# Shaping a nanobody against a bacterial GIY-YIG nuclease

A tyrosine marks the middle of the site, sitting on a β-strand with acidic and basic residues farther along and helices nearby. It belongs to the target, a bacterial GIY-YIG nuclease family protein, and the binder was a nanobody. All structures and outcomes here were computed, and none came from a binding experiment.

Target sequence: MFYVYVIYSKKFDKIYIGQTMDLEIRLEEHNDGLSNYTKKFIPWELVYSEKADTRSDALRREKQLKSSRGRSFIWNDIIGKDKY

Starting nanobody: QVQLQESGGGLVQAGGSLRLSCAVSGSISDILLMGWYRQAPGKQREFVASIFDSGRTTYRDSVKGRFTISRDNAKNTVYLQMNSLKPEDTAVYYCNAHKAGVIGTDRGYRYWGQGTQVTVSS

Folding the sequences together gives this model.
Amino acid sequence: MFYVYVIYSKKFDKIYIGQTMDLEIRLEEHNDGLSNYTKKFIPWELVYSEKADTRSDALRREKQLKSSRGRSFIWNDIIGKDKY
Amino acid sequence: QVQLQESGGGLVQAGGSLRLSCAVSGSISDILLMGWYRQAPGKQREFVASIFDSGRTTYRDSVKGRFTISRDNAKNTVYLQMNSLKPEDTAVYYCNAHKAGVIGTDRGYRYWGQGTQVTVSS
Repeated sequence: MFYVYVIYSKKFDKIYIGQTMDLEIRLEEHNDGLSNYTKKFIPWELVYSEKADTRSDALRREKQLKSSRGRSFIWNDIIGKDKY
Repeated sequence: QVQLQESGGGLVQAGGSLRLSCAVSGSISDILLMGWYRQAPGKQREFVASIFDSGRTTYRDSVKGRFTISRDNAKNTVYLQMNSLKPEDTAVYYCNAHKAGVIGTDRGYRYWGQGTQVTVSS
């Protein structure tokens, strides 16, 4: 099982979009400072995920979410809605 | 749809304990992560604790060692045991559930309960 995911750092108002086979381990790695970019903005919370049976589908979706339209969806529809 | 119903809030003296419950109903497949958030008057909602379906837990530093999140999969219920309560723990506590989407089919979603009031008097 493959996941595309979005994590949010409320303290720094940052997002990170990634792909993994294990959301639990990957979120822990981010919050343990084991990734160069994301260690700068700890703490992170998981705010969105989607799953797929194949790695290629997860990678394609990751690219879509990293696009301008994908980032607008994340900021407006996911993070914006959580403030209510 | 997923429905979340919190219970177990109330008034307690400092040093006391409360156990919050969150009953989960509806379409509960693909719930990966459940958690508790809290919001005091005039403040932003803040993370308290979370639990993955595997049982792995995460806590806000200020509650670590005092609060325990747990899960009863047979009852579809998540608990927050709150010990050694302090006045600064006073807030509305919200249960939260994270549902993964399916690429090409459904978007993911985060569900929230209506909240339960916890008041800790000195």

Numbering runs sequentially along each chain, without an antibody numbering scheme. In the starting model, CDR3 lay along the target strand carrying that tyrosine, Y48, while CDR2 met the target helix bearing E24 and E28. Every substitution was in the nanobody, and each design was made from, and compared with, the best design so far.

## 1. F52W + A100I

F52 in CDR2 rested on target E24 and L27, and A100 in CDR3 on target S49. The modelled interface improved, and both substitutions were kept. W52 lay against target L23 and E24, I100 reached target Y3 and K51, and binder G108 gained a backbone hydrogen bond with target S49. Larger nonpolar side chains probably buried more surface, outweighing the lost salt bridge from binder D30 to target K51.

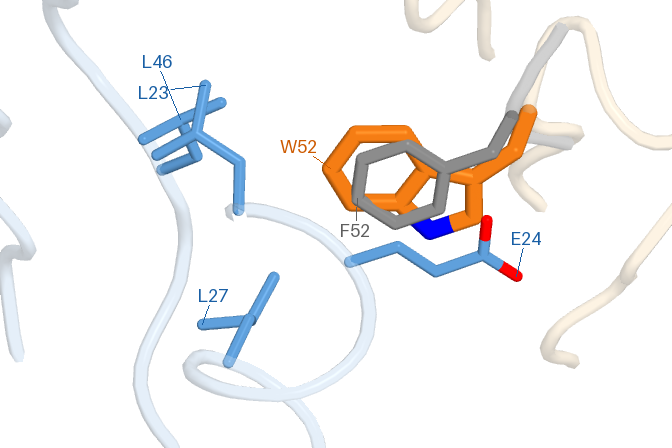
F52W beside target L23, E24, L27 and L46, with the old side chain gray, the new one orange and target residues blue. These views use one predicted model apiece and draw its polar contacts as dashes; the discussion ignores those that don't recur across predictions.

## 2. L33Y + R110L

L33 in CDR1 touched target L46, while R110 in CDR3 lay on target V47 and formed salt bridges with E45 and D82. This design was far inferior by the score. Y33 hydrogen-bonded to the backbone of target L46, and L110 still touched V47, but the salt bridges disappeared, as did framework contacts with target K10. Leucine may have suited these polar surroundings poorly, though the tyrosine could share the blame.

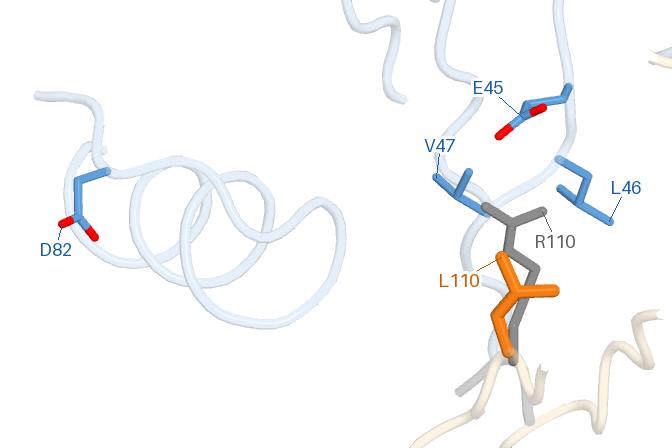
R110L with target E45, L46, V47 and D82.

## 3. G108D + R110G

G108 in CDR3 hydrogen-bonded through its backbone to target Y48 and S49, and R110 paired with target E45 and D82. The substitutions were expected to hurt badly, and no reliable pose emerged. Aspartate may have crowded a close backbone approach, while glycine at 110 may have loosened the loop.

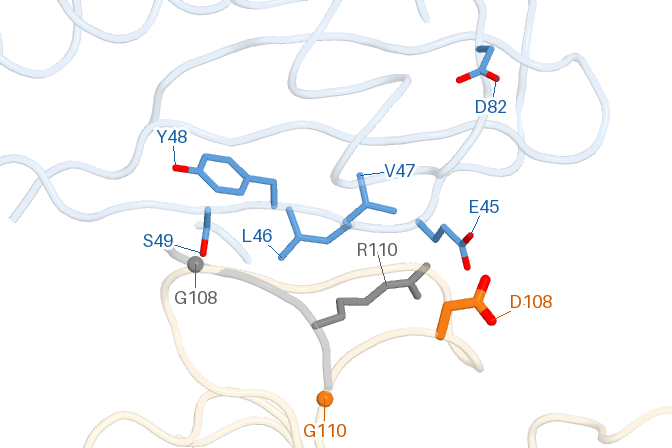
G108D and R110G with target E45 through S49 and D82.

## 4. I103W + D106R

In CDR3, I103 nestled among target E50, K51, A52 and R61 and shared a backbone hydrogen bond with K51, whereas D106 only grazed E50. The modelled interface deteriorated sharply. The nanobody shifted, leaving W103 on target R61 alone and R106 brushing D77, and the backbone bonds to K51 broke. The indole was plausibly too bulky for the space isoleucine had filled.

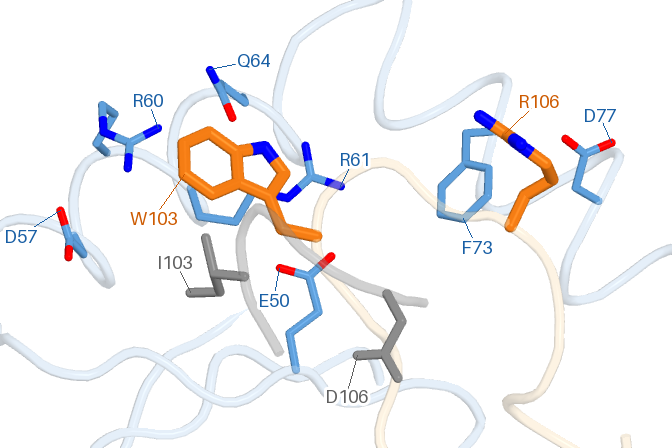
I103W and D106R with target residues including E50, R61 and D77.

## 5. W52M + Y109W

W52 covered target L23 and E24, and Y109 in CDR3 lay against target Y48, F73 and I78. By the score, the pair was greatly inferior, and the nanobody could not be placed with confidence. Losing a flat ring at 52 or enlarging the one at 109 could have been responsible.

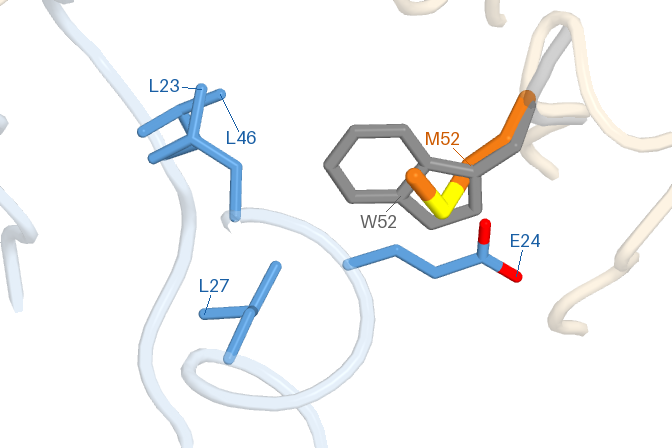
W52M laid onto the earlier design's pose, with target L23, E24, L27 and L46.

## 6. L33I + G108P

L33 sat on target L46, and the backbone of G108 bonded to target Y48 and S49. A large deterioration of the modelled interface followed. I33 scarcely reached target L46, and P108 pressed on Y48 and S49 without the hydrogen bonds. Proline lacks an amide hydrogen and restricts the backbone, so it probably spoiled the pairing with the strand.

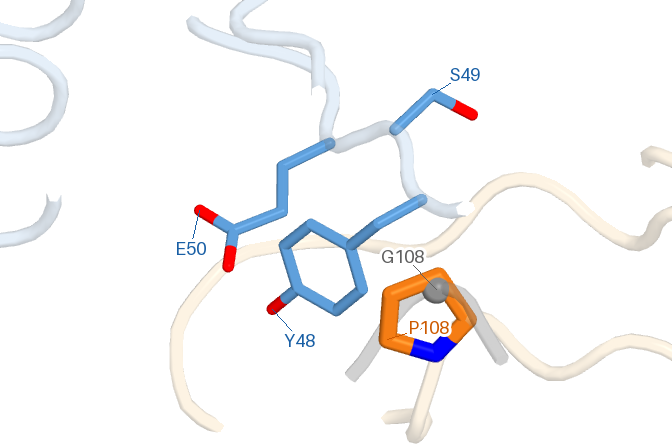
G108P with target Y48, S49 and E50.

## 7. V102Y + G108Q

V102 in CDR3 leaned on target K51, and G108 supplied backbone bonds to target Y48 and S49. The combination was expected to hurt considerably. Y102 spread over target M1, K51, A52 and D53, hydrogen-bonding to the last. Q108, however, found no stable partner, and binder G101 lost its backbone bond to target S49. Extra side-chain contact apparently could not make up for disturbed strand pairing.

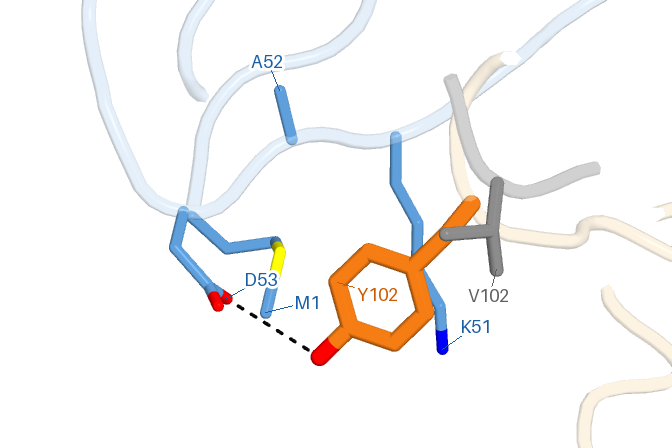
V102Y with target M1, K51, A52 and D53.

## 8. I100L + Y109E

I100 touched target Y3 and K51, and Y109 met target Y48, F73 and I78. This design was superior by the score and became the best so far. L100 added target S49 and E50 to its contacts, while E109 retained only I78. Leucine, branching farther from the backbone, may have fitted the strand better. Binder R107 also no longer lay near the like-charged target R61, so the gain had no single clear source.

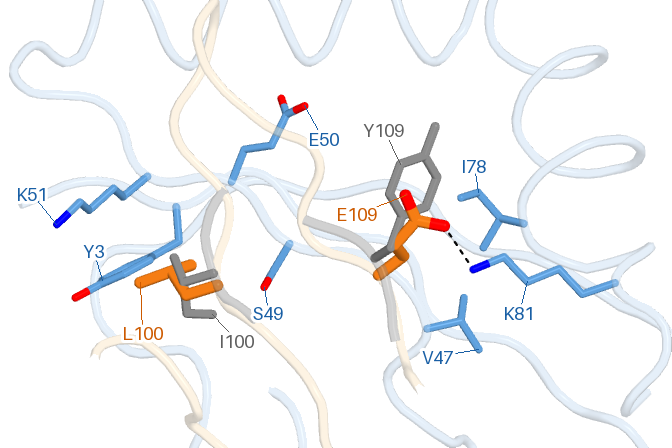
I100L and Y109E with target residues including Y3, S49, E50, K51 and I78.

## 9. R56S + G101N

R56 in CDR2 lay along target E24 and E28, forming a salt bridge with E28. G101 in CDR3 paired backbone to backbone with target S49 and K51. The changes were expected to hurt severely, and no dependable pose was found. Serine removed a charge suited to the acidic helix, and asparagine may have obstructed the strand pairing.

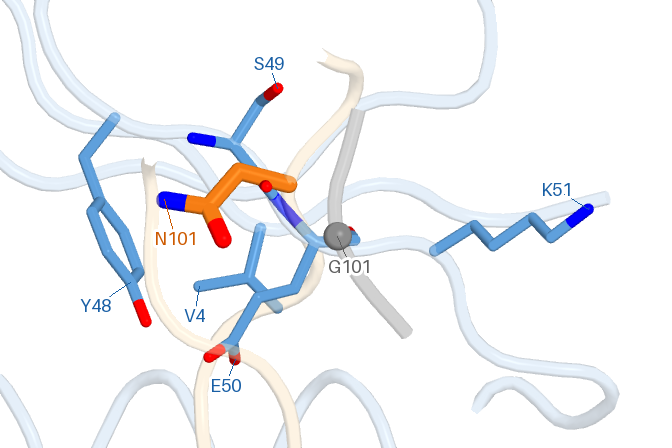
G101N laid onto the earlier design's pose, with target V4 and Y48 through K51.

## 10. K99E + R107S

In CDR3, K99 hardly touched target S49, but R107 lay on target Y48 and F73 and formed a salt bridge with D77. The result was far inferior by the score, with no trustworthy placement. Serine could not match arginine's reach over the aromatic rings, and the charge reversal at 99 may have added to the cost.

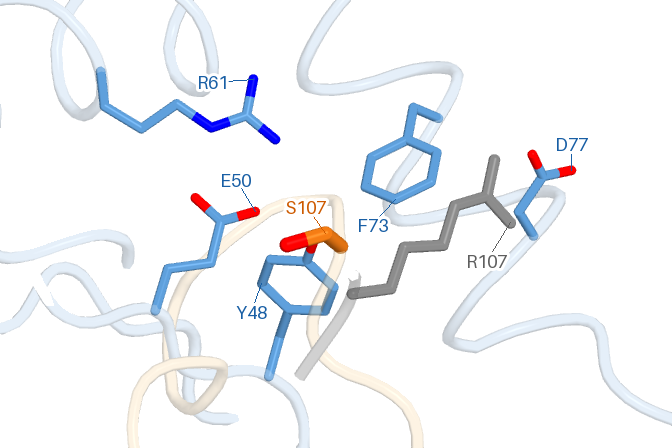
R107S laid onto the earlier design's pose, with target Y48, E50, R61, F73 and D77.

## 11. K99I + R107Q

Again the starting points were K99, at the fringe of target S49, and R107, against target Y48, F73 and D77. The modelled interface deteriorated greatly, and the pose was again uncertain. Glutamine's length without a charge may have been insufficient, but both this design and the previous one also removed K99, which might have supported the loop indirectly.

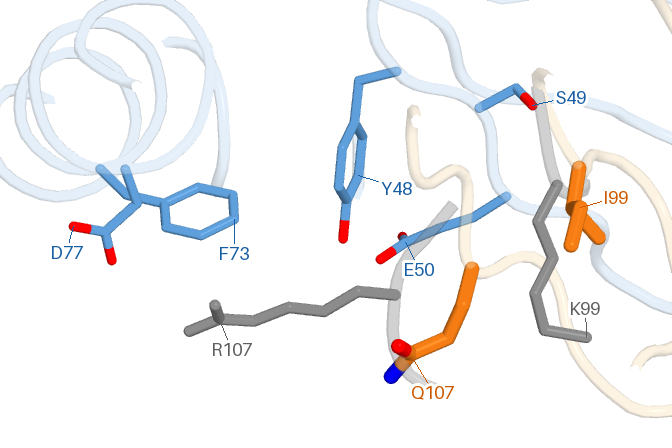
K99I and R107Q laid onto the earlier design's pose, with target Y48, S49, E50, F73 and D77.

## 12. S54A + G108R

S54 in CDR2 hydrogen-bonded to target E24, and G108 to the backbone of target S49. By the score this design was much inferior. A54, lacking the hydroxyl, only skimmed target E24, and R108 ended up near the positively charged target K81. Binder V102 and I103 also lost hold of target K51, suggesting that the disturbance spread along CDR3.

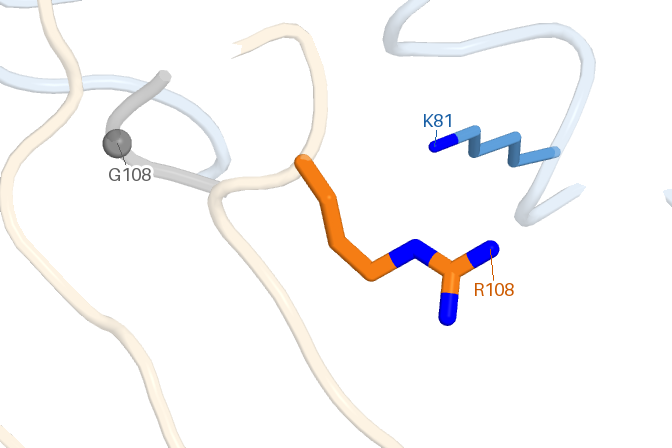
G108R near target K81, with the old binder laid onto the new pose.

## 13. G101K + R107D

G101 bonded to the backbone of target S49 and K51, while R107 engaged target Y48, F73 and D77. These substitutions were expected to hurt heavily. K101 lay on target Y48 and E50 and kept the bond to S49, but the backbone pairing with K51 was gone, and D107 made no lasting contact. Lysine probably pushed the loop off part of the strand, and aspartate was a poor electrostatic match for target D77.

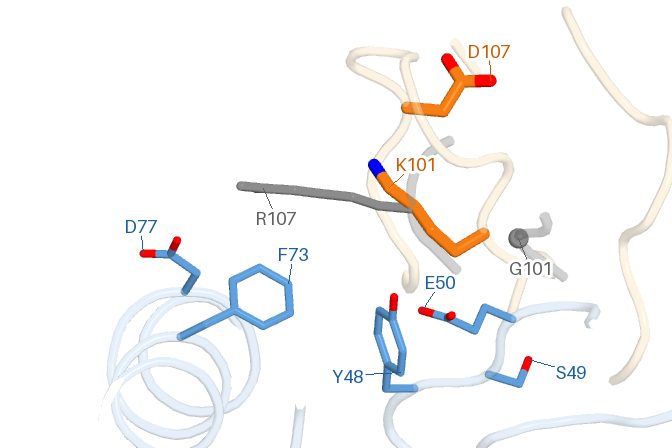
G101K and R107D with target Y48, S49, E50, F73 and D77.

## 14. E109Y + R110S

E109 touched target I78, and R110 lay on target V47, with a salt bridge to E45 and a hydrogen bond to Y84. The modelled interface improved, and both substitutions were carried forward. The restored Y109 covered target Y48 and I78, and S110 hydrogen-bonded to the backbone of target L46 and V47. A small polar residue apparently extended the strand pairing, which together with the ring may have offset the lost salt bridge and several framework contacts.

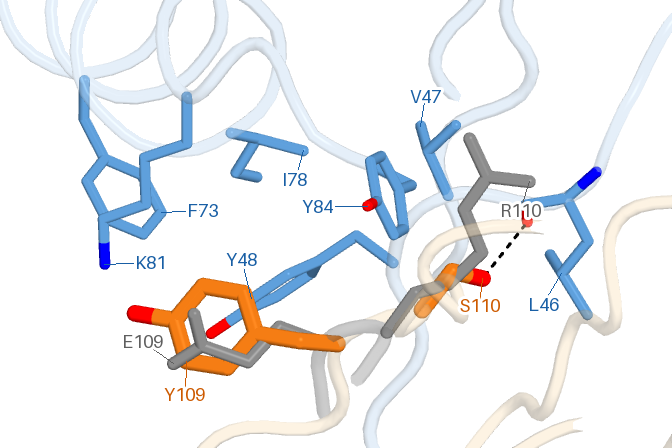
E109Y and R110S with target residues including L46, V47, Y48 and I78.

## 15. W52Y + S110F

W52 lay across target L23, E24 and L27, and S110 bonded to the backbone of target L46 and V47. The design proved far inferior by the score and yielded no convincing pose. Phenylalanine had no hydroxyl to offer the strand and may have crowded it, while tyrosine presented a smaller ring to the helix.

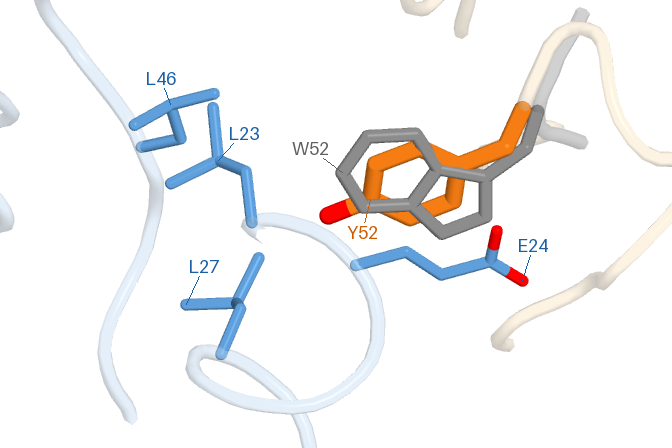
W52Y with target L23, E24, L27 and L46.

## 16. G101P + Y109I

G101 paired with target S49 and K51, and Y109 rested on target Y48 and I78. The pair was expected to hurt greatly, and the complex could not be modelled reliably. Proline, unable to donate a backbone hydrogen bond, was the likelier cause, since a design without a ring at 109 had fared well earlier.

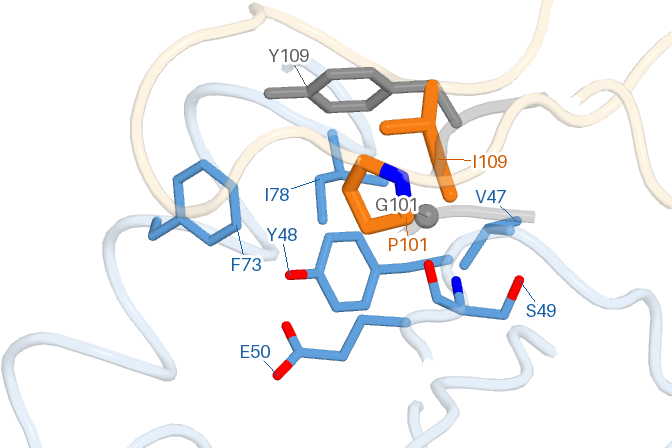
G101P and Y109I with target V47 through E50, F73 and I78.

## 17. G108V + Y109L

G108 held the backbone of target S49, next to Y109 on target Y48 and I78. The modelled interface deteriorated drastically, leaving no well-defined pose. Every replacement of G108 had now accompanied a large loss, which suggested a need for glycine's small size or flexibility, although none was tested alone.

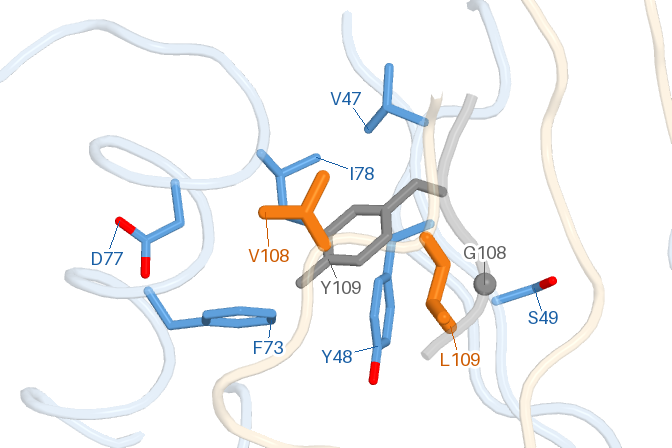
G108V and Y109L with target V47, Y48, S49, F73, D77 and I78.

## 18. W52F + R107G

W52 touched target L23, E24 and L27, and R107 lay on target Y48 and F73, now near R61. This design was inferior by the score, though less dramatically than the other losses. F52 kept target E24 and L27 but gave up L23, which binder L32 picked up. G107 made only faint contacts, and binder L100 and S110 lost part of their grip on the strand. Reduced packing probably outweighed any relief of repulsion from target R61.

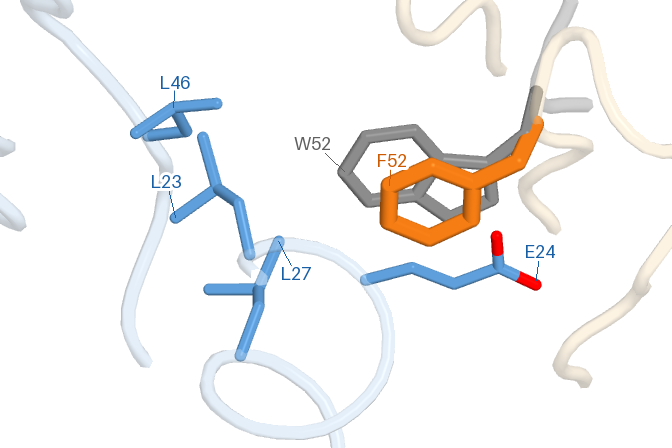
W52F with target L23, E24, L27 and L46.

## What the predictions favor at this site

Design 14 was the best overall, far superior to the start by the score and with a confidently predicted interface. Its net changes were F52W + A100L + R110S.

Final nanobody: QVQLQESGGGLVQAGGSLRLSCAVSGSISDILLMGWYRQAPGKQREFVASIWDSGRTTYRDSVKGRFTISRDNAKNTVYLQMNSLKPEDTAVYYCNAHKLGVIGTDRGYSYWGQGTQVTVSS

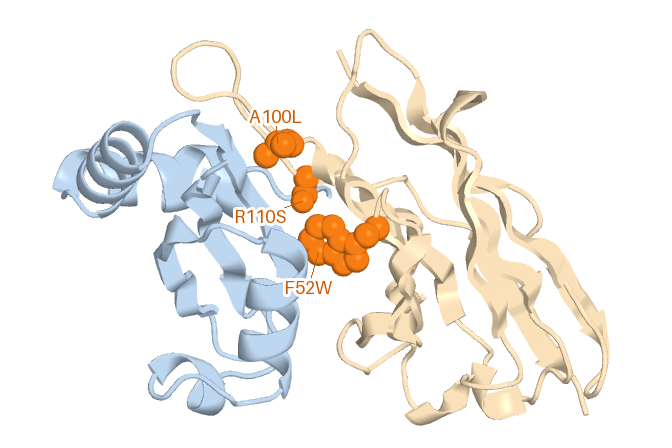
The whole final complex, with the target pale blue, the binder pale orange and side chains that differ from the start as orange spheres.

Above all, the predictions favored a CDR3 that paired its backbone with the target strand from L46 to K51. That meant glycine at binder 101 and 108, a compact nonpolar I103 by target A52 and R61, and a small hydrogen-bonding serine at 110. Leucine at 100 covered target Y3 and the strand, and H98, never varied, hydrogen-bonded to target S49.

Away from the strand backbone, the models favored binder R107 over target Y48 and F73. Y109 suited target Y48 and I78, although glutamate was tolerated there. On the target helix, the preferred arrangement was binder W52 across L23, E24 and L27, with the hydroxyl of S54 facing E24 and the positive charge of R56 meeting E24 and E28.

The predictions argued against any side chain at binder 101 or 108, great bulk at 103, large hydrophobic residues or glycine at 110, and shortening W52, R56 or R107. Because substitutions always came in pairs, each preference remains an inference, firmest where several different replacements pointed the same way.